Student: What part of the target does this binder cover?

Tutor: It covers a surface made mostly of loops on a DUF4410 domain-containing protein from Niveibacterium umoris, where exposed aromatic side chains lie among charged ones. All structures and binding effects here are computed estimates, which only experiments could confirm.

Student: The target sequence is MLALASAACTMNPPPYATSFQNVQKIKKLQQPVKVGTFDLGSNELAKISLRANTMKPAQGSFADYVRGAAIAELQQGNKLATDGDNELIATVTENMLDSTGFETGHGRMAARFTLKRGSATSFNKTLTANVDWPSSFVGSIAIPNAVNAYPDLVEKLLGNLWSDPDFVNALK

The starting minibinder, 71 residues long, is SPDEGFEGPNLTPEEVQRAHEKTLELVRLMRELGYSDAQMRAALFKAMEDGIFESLEAKANALRAELRRRQ

The two are predicted to dock like this:
């Protein structure tokens, strides 16, 4: 039973790479966006259990990972503001990778995104993303595949934000 | 023990891939025979404890024979 301790280790998701598709969505936004605080809705979201292993971000929290991804995409799409009226904030409320399946891994993320214009709220919506990836009963395939799926989950969540009609309209 | 898959030290990438492919075959056969997820997990775990390739192949043959008997 303690053989699991010899396999237990802490893993980090790979660095986020900006998504061409997300950048194209950002280019269509009509106003730039300043990025405020992203945080986790509960301490339970601070790490992800992958069988007998743990995934944590290399630095900060998973909310900081999503924040950095959002900043990088806004910057590459020329819609990142350092000053201005439109401020995006977020709270991550679901943050899960399930590697227990025989064939397919499943990931889910949810975050409440709020866009503030001055003191008013112009957008406030909880968005979700789900991804699947090829997995295995064999742990040496399943666990790295789950870790490597995390950027795809973040990419899909942010893609759902950048193309959300209410978000787009709030920036008109 | 937790719902972990096989962890075998010193397996080559080719051996890992073969084990993966055999476990997929066993899952297909067990689903066709009506196994629950818990039953499939236990069967795979046992087969891999006994020896990866010989046990997986032997289990696959037994499941195929059972399927033939039901038809």

How do they meet?

Tutor: The binder's first helix runs past the target's Ile141, Ser136, Phe137 and Glu103. Its second helix rests on the target's Phe102 and Phe137, and its N-terminal loop reaches Arg51, Ala52 and Gly139. Each design is compared with the best so far, the reference, which is initially this sequence.

Student: What happens with T23Y and L44M?

Tutor: The design ranks worse. In the first helix, Tyr23 keeps threonine's contact with the target's Phe137 and adds Val138. In the second, Met44 meets the target's Phe102 and Phe137 as leucine does. These contacts don't explain the drop.

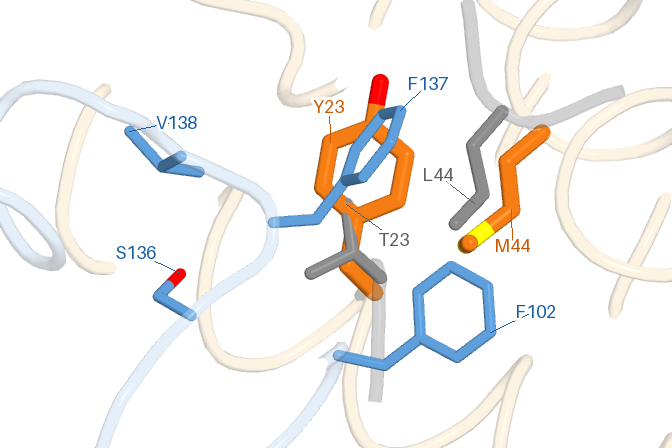
T23Y and L44M near the target's Phe102, Phe137 and Val138, with old side chains gray, new ones orange and target residues blue. Dashes in these pictures mark polar contacts in a single prediction; the description keeps to bonds found in a majority of the models.

Student: And L44I with F45Y?

Tutor: It ranks about level with the reference, which stays. Tyr45 lies against the target's Phe137 as phenylalanine does, while Ile44 keeps Phe137 but loses Phe102. The binder's Asp37 also leaves Phe102, and its Arg41 loses a hydrogen bond to the target's Thr100 backbone, apparently at little cost.

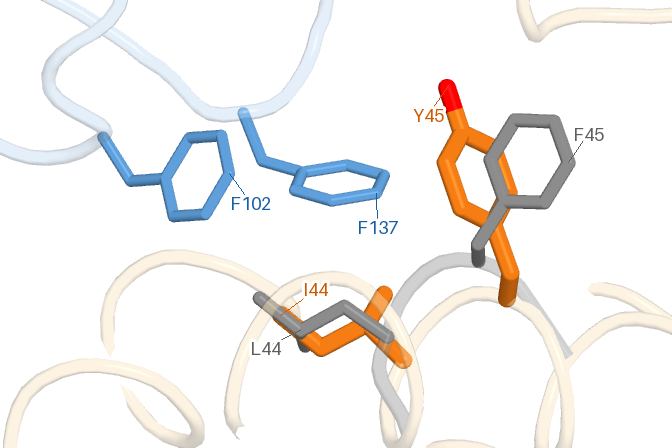
L44I and F45Y beside the target's Phe102 and Phe137.

Student: What about L24I and R31F, in the first helix?

Tutor: That design ranks far worse, with no reliable placement on the target. In the reference, the binder's Leu24 rests against the target's Glu103, and Arg31 forms a salt bridge with it. Phenylalanine cannot pair with that charge, a plausible cause, though isoleucine may contribute.

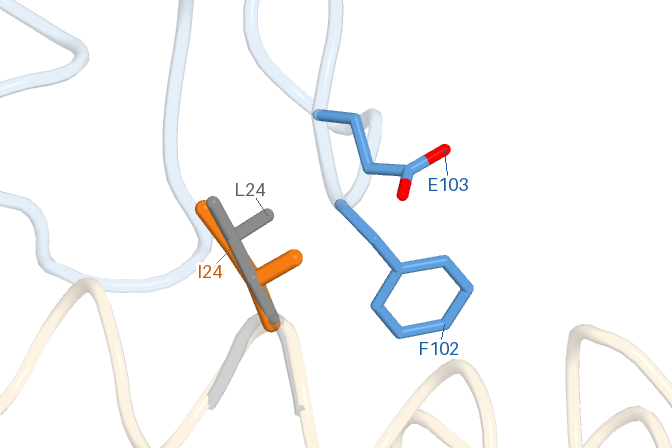
L24I near the target's Phe102 and Glu103, with the variant laid onto the reference pose.

Student: How do G5Q, F6L and L44M fare?

Tutor: They rank worse, and the pose is uncertain. In the reference, the binder's Gly5 grazes the target's Arg51 and Phe137, and Phe6 hydrogen-bonds to Gly139, backbone to backbone. Replacing a flexible glycine might disturb that loop, but Met44 also appears in an earlier design that ranks worse.

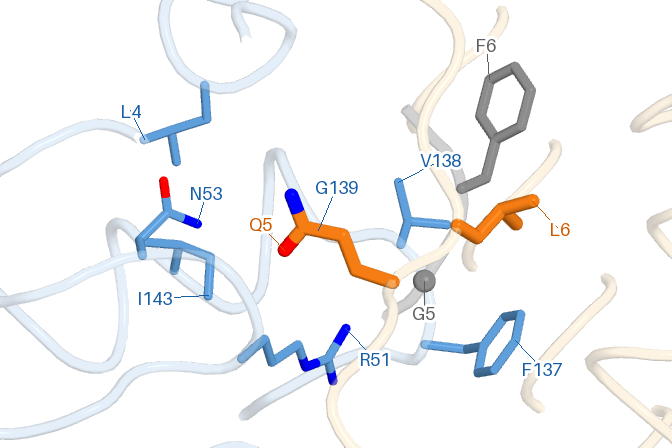
G5Q and F6L near the target's Arg51, Phe137 and Gly139.

Student: Suppose the changes are E4R, L24D and F45I.

Tutor: The result ranks worse. The binder's Glu4 lies against the target's Arg51 and hydrogen-bonds to the Ala52 backbone, whereas Arg4 only brushes Ala52. Asp24 loses leucine's contact with the target's Glu103, Ile45 keeps Phe137, and the binder's Asp37 leaves Phe102. Like charges may repel at both Arg4 and Asp24.

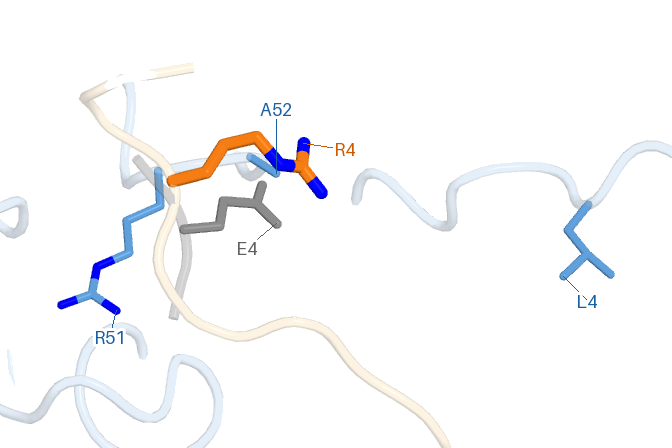
E4R beside the target's Arg51 and Ala52.

Student: Where do D3A, R31I and M40L land?

Tutor: They rank far worse, without a dependable pose. The binder's Asp3 has no lasting contact in the reference, Met40 touches the target's Phe102, and Arg31 pairs with Glu103. Losing that charge pair is again a suspect, though not an isolated one.

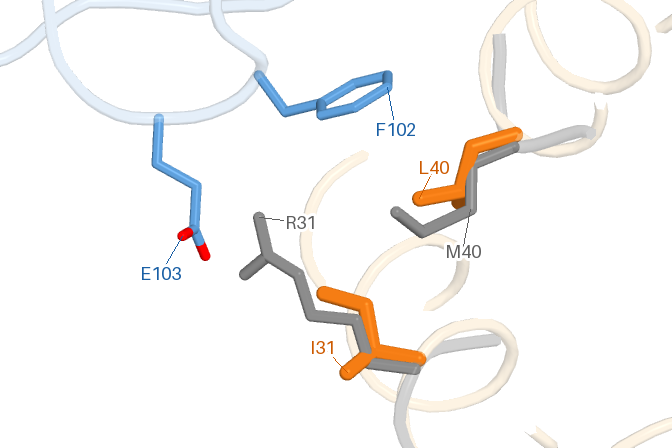
R31I and M40L near the target's Phe102 and Glu103, with the variant laid onto the reference pose.

Student: And D3N, R31N and L44T?

Tutor: This design ranks worse. Asn3, like aspartate, stays clear of the target, and neutral Asn31 hardly reaches the target's Glu103, so the salt bridge goes. Thr44 still meets the target's Phe102 and Phe137, but the binder's Asp37 and Met40 leave Phe102. Both the lost charge and thinner packing could matter.

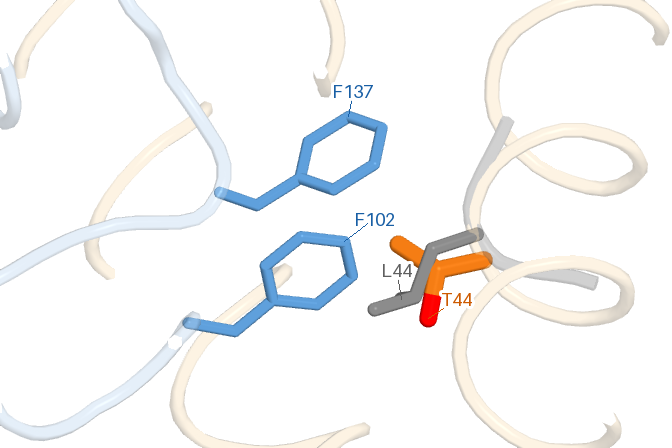
L44T beside the target's Phe102 and Phe137.

Student: What comes of E4L, L24M and R41Y?

Tutor: Together they rank worse. Leu4 gives up the target's Arg51 and Ala52 for glancing contacts with Asn53, Gly139 and Ile143. Met24 keeps the target's Glu103, and Tyr41 retains arginine's contacts with Thr100 and Phe102 while adding Phe137. The binder's Asp37 leaves Phe102, but I suspect the loop's lost acid matters more.

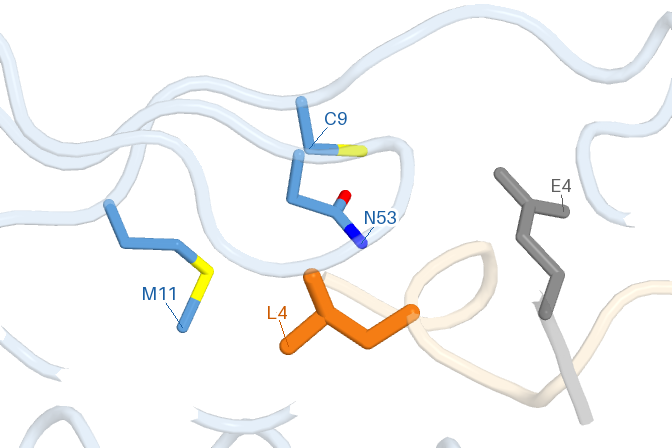
E4L near the target's Cys9, Met11 and Asn53, with the old binder laid onto the new pose.

Student: How about M40K and R41H, in the second helix?

Tutor: The ranking hardly moves, so the reference stays. Lys40 loses methionine's contact with the target's Phe102, as does the binder's Asp37. His41 keeps Phe102 but drops the hydrogen bond to Thr100. Those lost contacts seem dispensable.

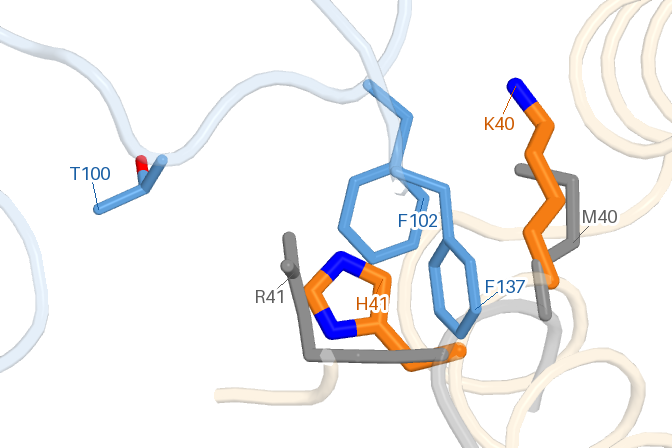
M40K and R41H near the target's Thr100, Phe102 and Phe137.

Student: What do R31I and L44W give?

Tutor: The pair ranks far worse, and no trustworthy pose emerges. Isoleucine cannot make the salt bridge to the target's Glu103, and tryptophan may be too bulky where the binder's Leu44 meets Phe102 and Phe137. Either could be responsible.

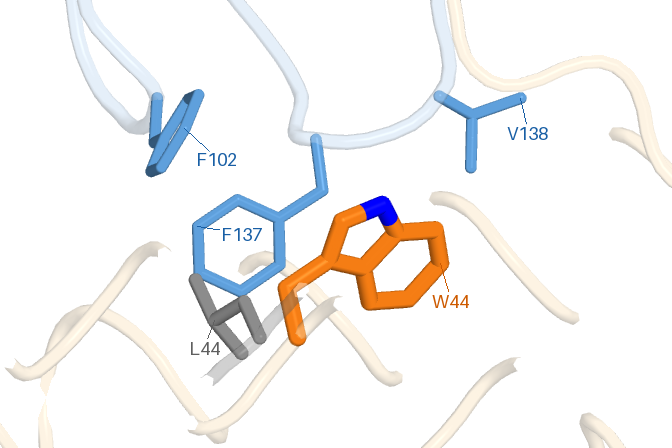
L44W near the target's Phe102, Phe137 and Val138.

Student: And F45N, A47I and G51P?

Tutor: They rank about the same, and are not carried forward. Asn45 keeps only a faint contact with the target's Phe137, while binder positions 47 and 51 have no steady contact before or after. The binder's Phe6 gains the target's Val138 and its Glu7 gains Gly139, perhaps offsetting the lost ring.

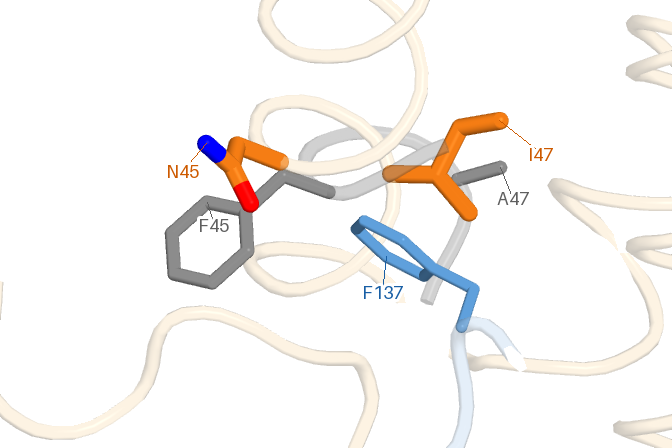
F45N and A47I near the target's Phe137.

Student: What about D3I with R41Q?

Tutor: The ranking is essentially unchanged, as is the reference. Binder position 3 stays off the target, and Gln41 keeps the target's Phe102 without bonding to Thr100. The binder's Arg28 picks up Glu103, while its Asp37 leaves Phe102. Again, the Thr100 hydrogen bond looks optional.

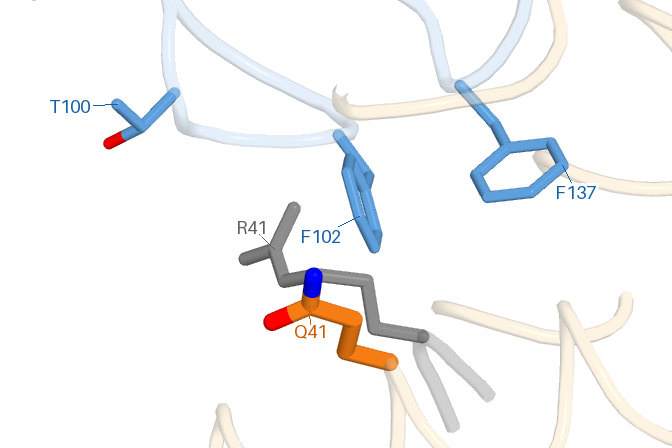
R41Q near the target's Thr100, Phe102 and Phe137.

Student: How does R41K do alongside L44P?

Tutor: It ranks far worse, and the binder's position is unresolved. The original side chains both touch the target's Phe102, with Arg41 also reaching Thr100 and Leu44 reaching Phe137. Since binder position 41 tolerates histidine and glutamine, proline is the likelier cause: it lacks the backbone NH a helix needs.

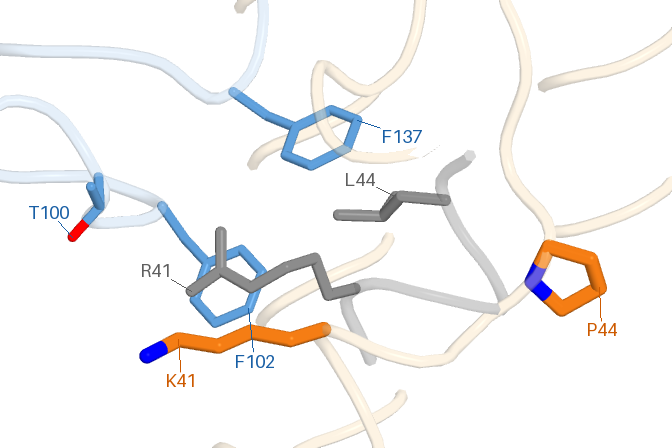
R41K and L44P near the target's Thr100, Phe102 and Phe137, with the variant laid onto the reference pose.

Student: What happens with E4D, F6Y and A19L?

Tutor: This design ranks better and becomes the reference. Asp4 keeps the acid and its contacts, adding a hydrogen bond from its backbone to the target's Arg51 and packing against Ala52. Tyr6 keeps the backbone bond to the target's Gly139, makes another to Phe137 and leans on that residue. Leu19, in the first helix, packs against the target's Val138, which alanine only skims. These shared gains seem to outweigh the binder's Asp37 and Met40 leaving Phe102 and its Arg41 releasing Thr100.

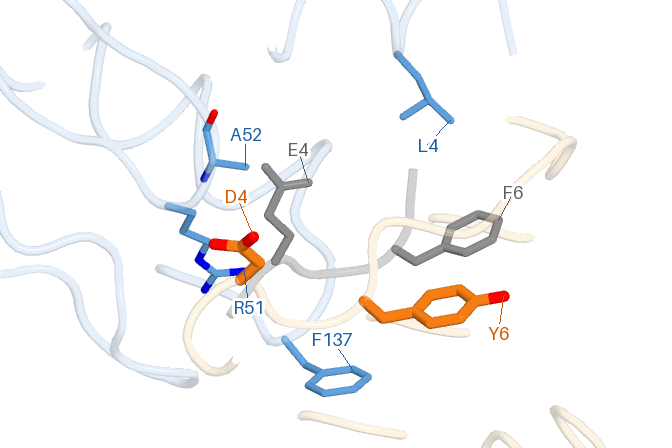
E4D and F6Y near the target's Arg51, Ala52 and Phe137.

Student: From there, what do D3Y, R41I and M48F do?

Tutor: They rank worse. The binder's Asp3 now touches the target's Thr100, and Tyr3 reaches further, packing against Arg51, Phe102 and Phe137 and hydrogen-bonding with Arg51, Thr100 and Gly139. However, the binder's Asp4 loses its bond to Arg51, and Tyr6 loses its backbone bonds. Ile41 keeps the target's Phe102, but Phe48 loses methionine's contact with Phe137. The new tyrosine may displace the loop from a more favorable arrangement.

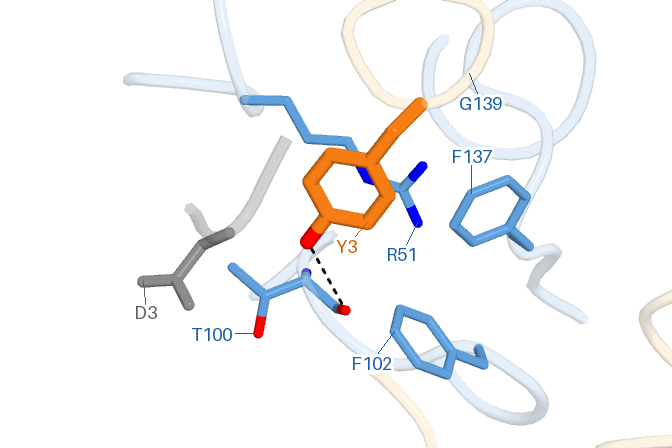
D3Y among the target's Arg51, Thr100, Phe102, Phe137 and Gly139, with the old binder laid onto the new pose.

Student: And K22L, S55G and L56M?

Tutor: These rank better, giving a new reference. Met56, in the third helix, reaches the target's Phe137, which leucine does not, and its flexible, sulfur-containing chain suits an aromatic face. Binder positions 22 and 55 remain off the target, though they could affect the fold, so methionine cannot take sole credit. The binder's Asp4 stops packing against the target's Ala52.

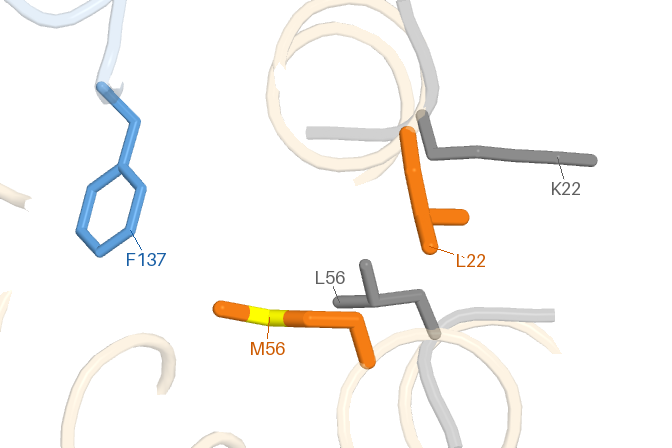
K22L and L56M, shown with the target's Phe137.

Student: What about T23A and I52L?

Tutor: The design ranks better, and both changes are kept. Ala23 still touches the target's Phe137, perhaps leaving it more room, and alanine favors a helix more than threonine does. Binder position 52, in a loop, has no steady contact either way. The binder's Glu7 gains a salt bridge with the target's Arg51 and its Asp3 touches Thr100, while Asp4 loses its bond to Arg51 and Phe45 leaves Phe137.

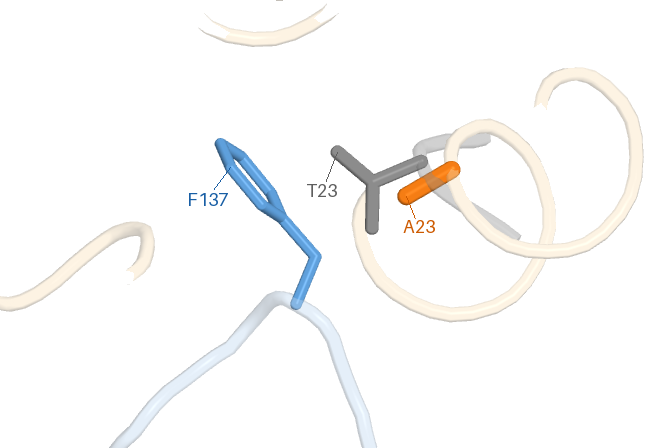
T23A beside the target's Phe137.

Student: Which design is best overall?

Tutor: That last one, carrying E4D, F6Y, A19L, K22L, T23A, I52L, S55G and L56M. It ranks far better than the start, and its interface is predicted with confidence.

Its sequence is SPDDGYEGPNLTPEEVQRLHELALELVRLMRELGYSDAQMRAALFKAMEDGLFEGMEAKANALRAELRRRQ

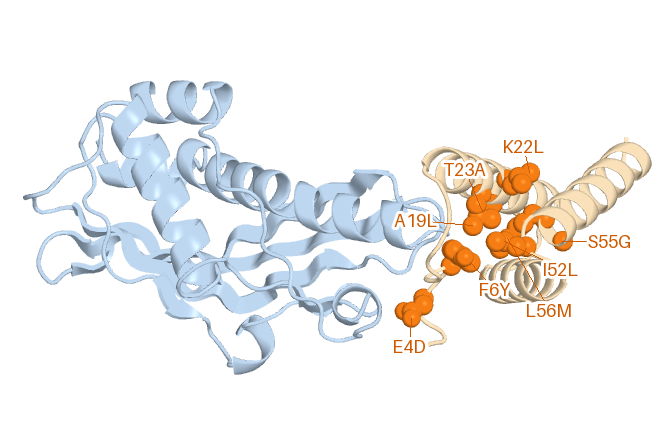
The final complex, with the target pale blue, the binder pale orange and side chains that differ from the start as orange spheres.

Student: So what does this target want from a binder?

Tutor: The predictions favor a hydrophobic pocket around the target's Phe137, built from the binder's Tyr6, a small Ala23, Leu44, Met48 and Met56. The binder's Arg41, Leu44 and Phe45 cover the target's Phe102. Along the first helix, Leu19 meets the target's Val138, Val16 meets Ile141, and His20 hydrogen-bonds to Ser136.

They also favor complementary charges. The target's Glu103 pairs with the binder's Arg28 and Arg31, with Leu24 alongside, and every design that replaces Arg31 or Leu24 ranks worse. The target's Arg51 suits the acidic Asp4 and Glu7, in a loop held by backbone bonds from Tyr6 to Phe137 and Gly139.

Binder positions 40, 41 and 45 appear more forgiving. The predictions argue against removing the charge at 4 or 31, putting tyrosine at 3 or 23, or straying from leucine or isoleucine at 44, especially to proline or tryptophan. Because the changes come in groups, each of these preferences remains an inference.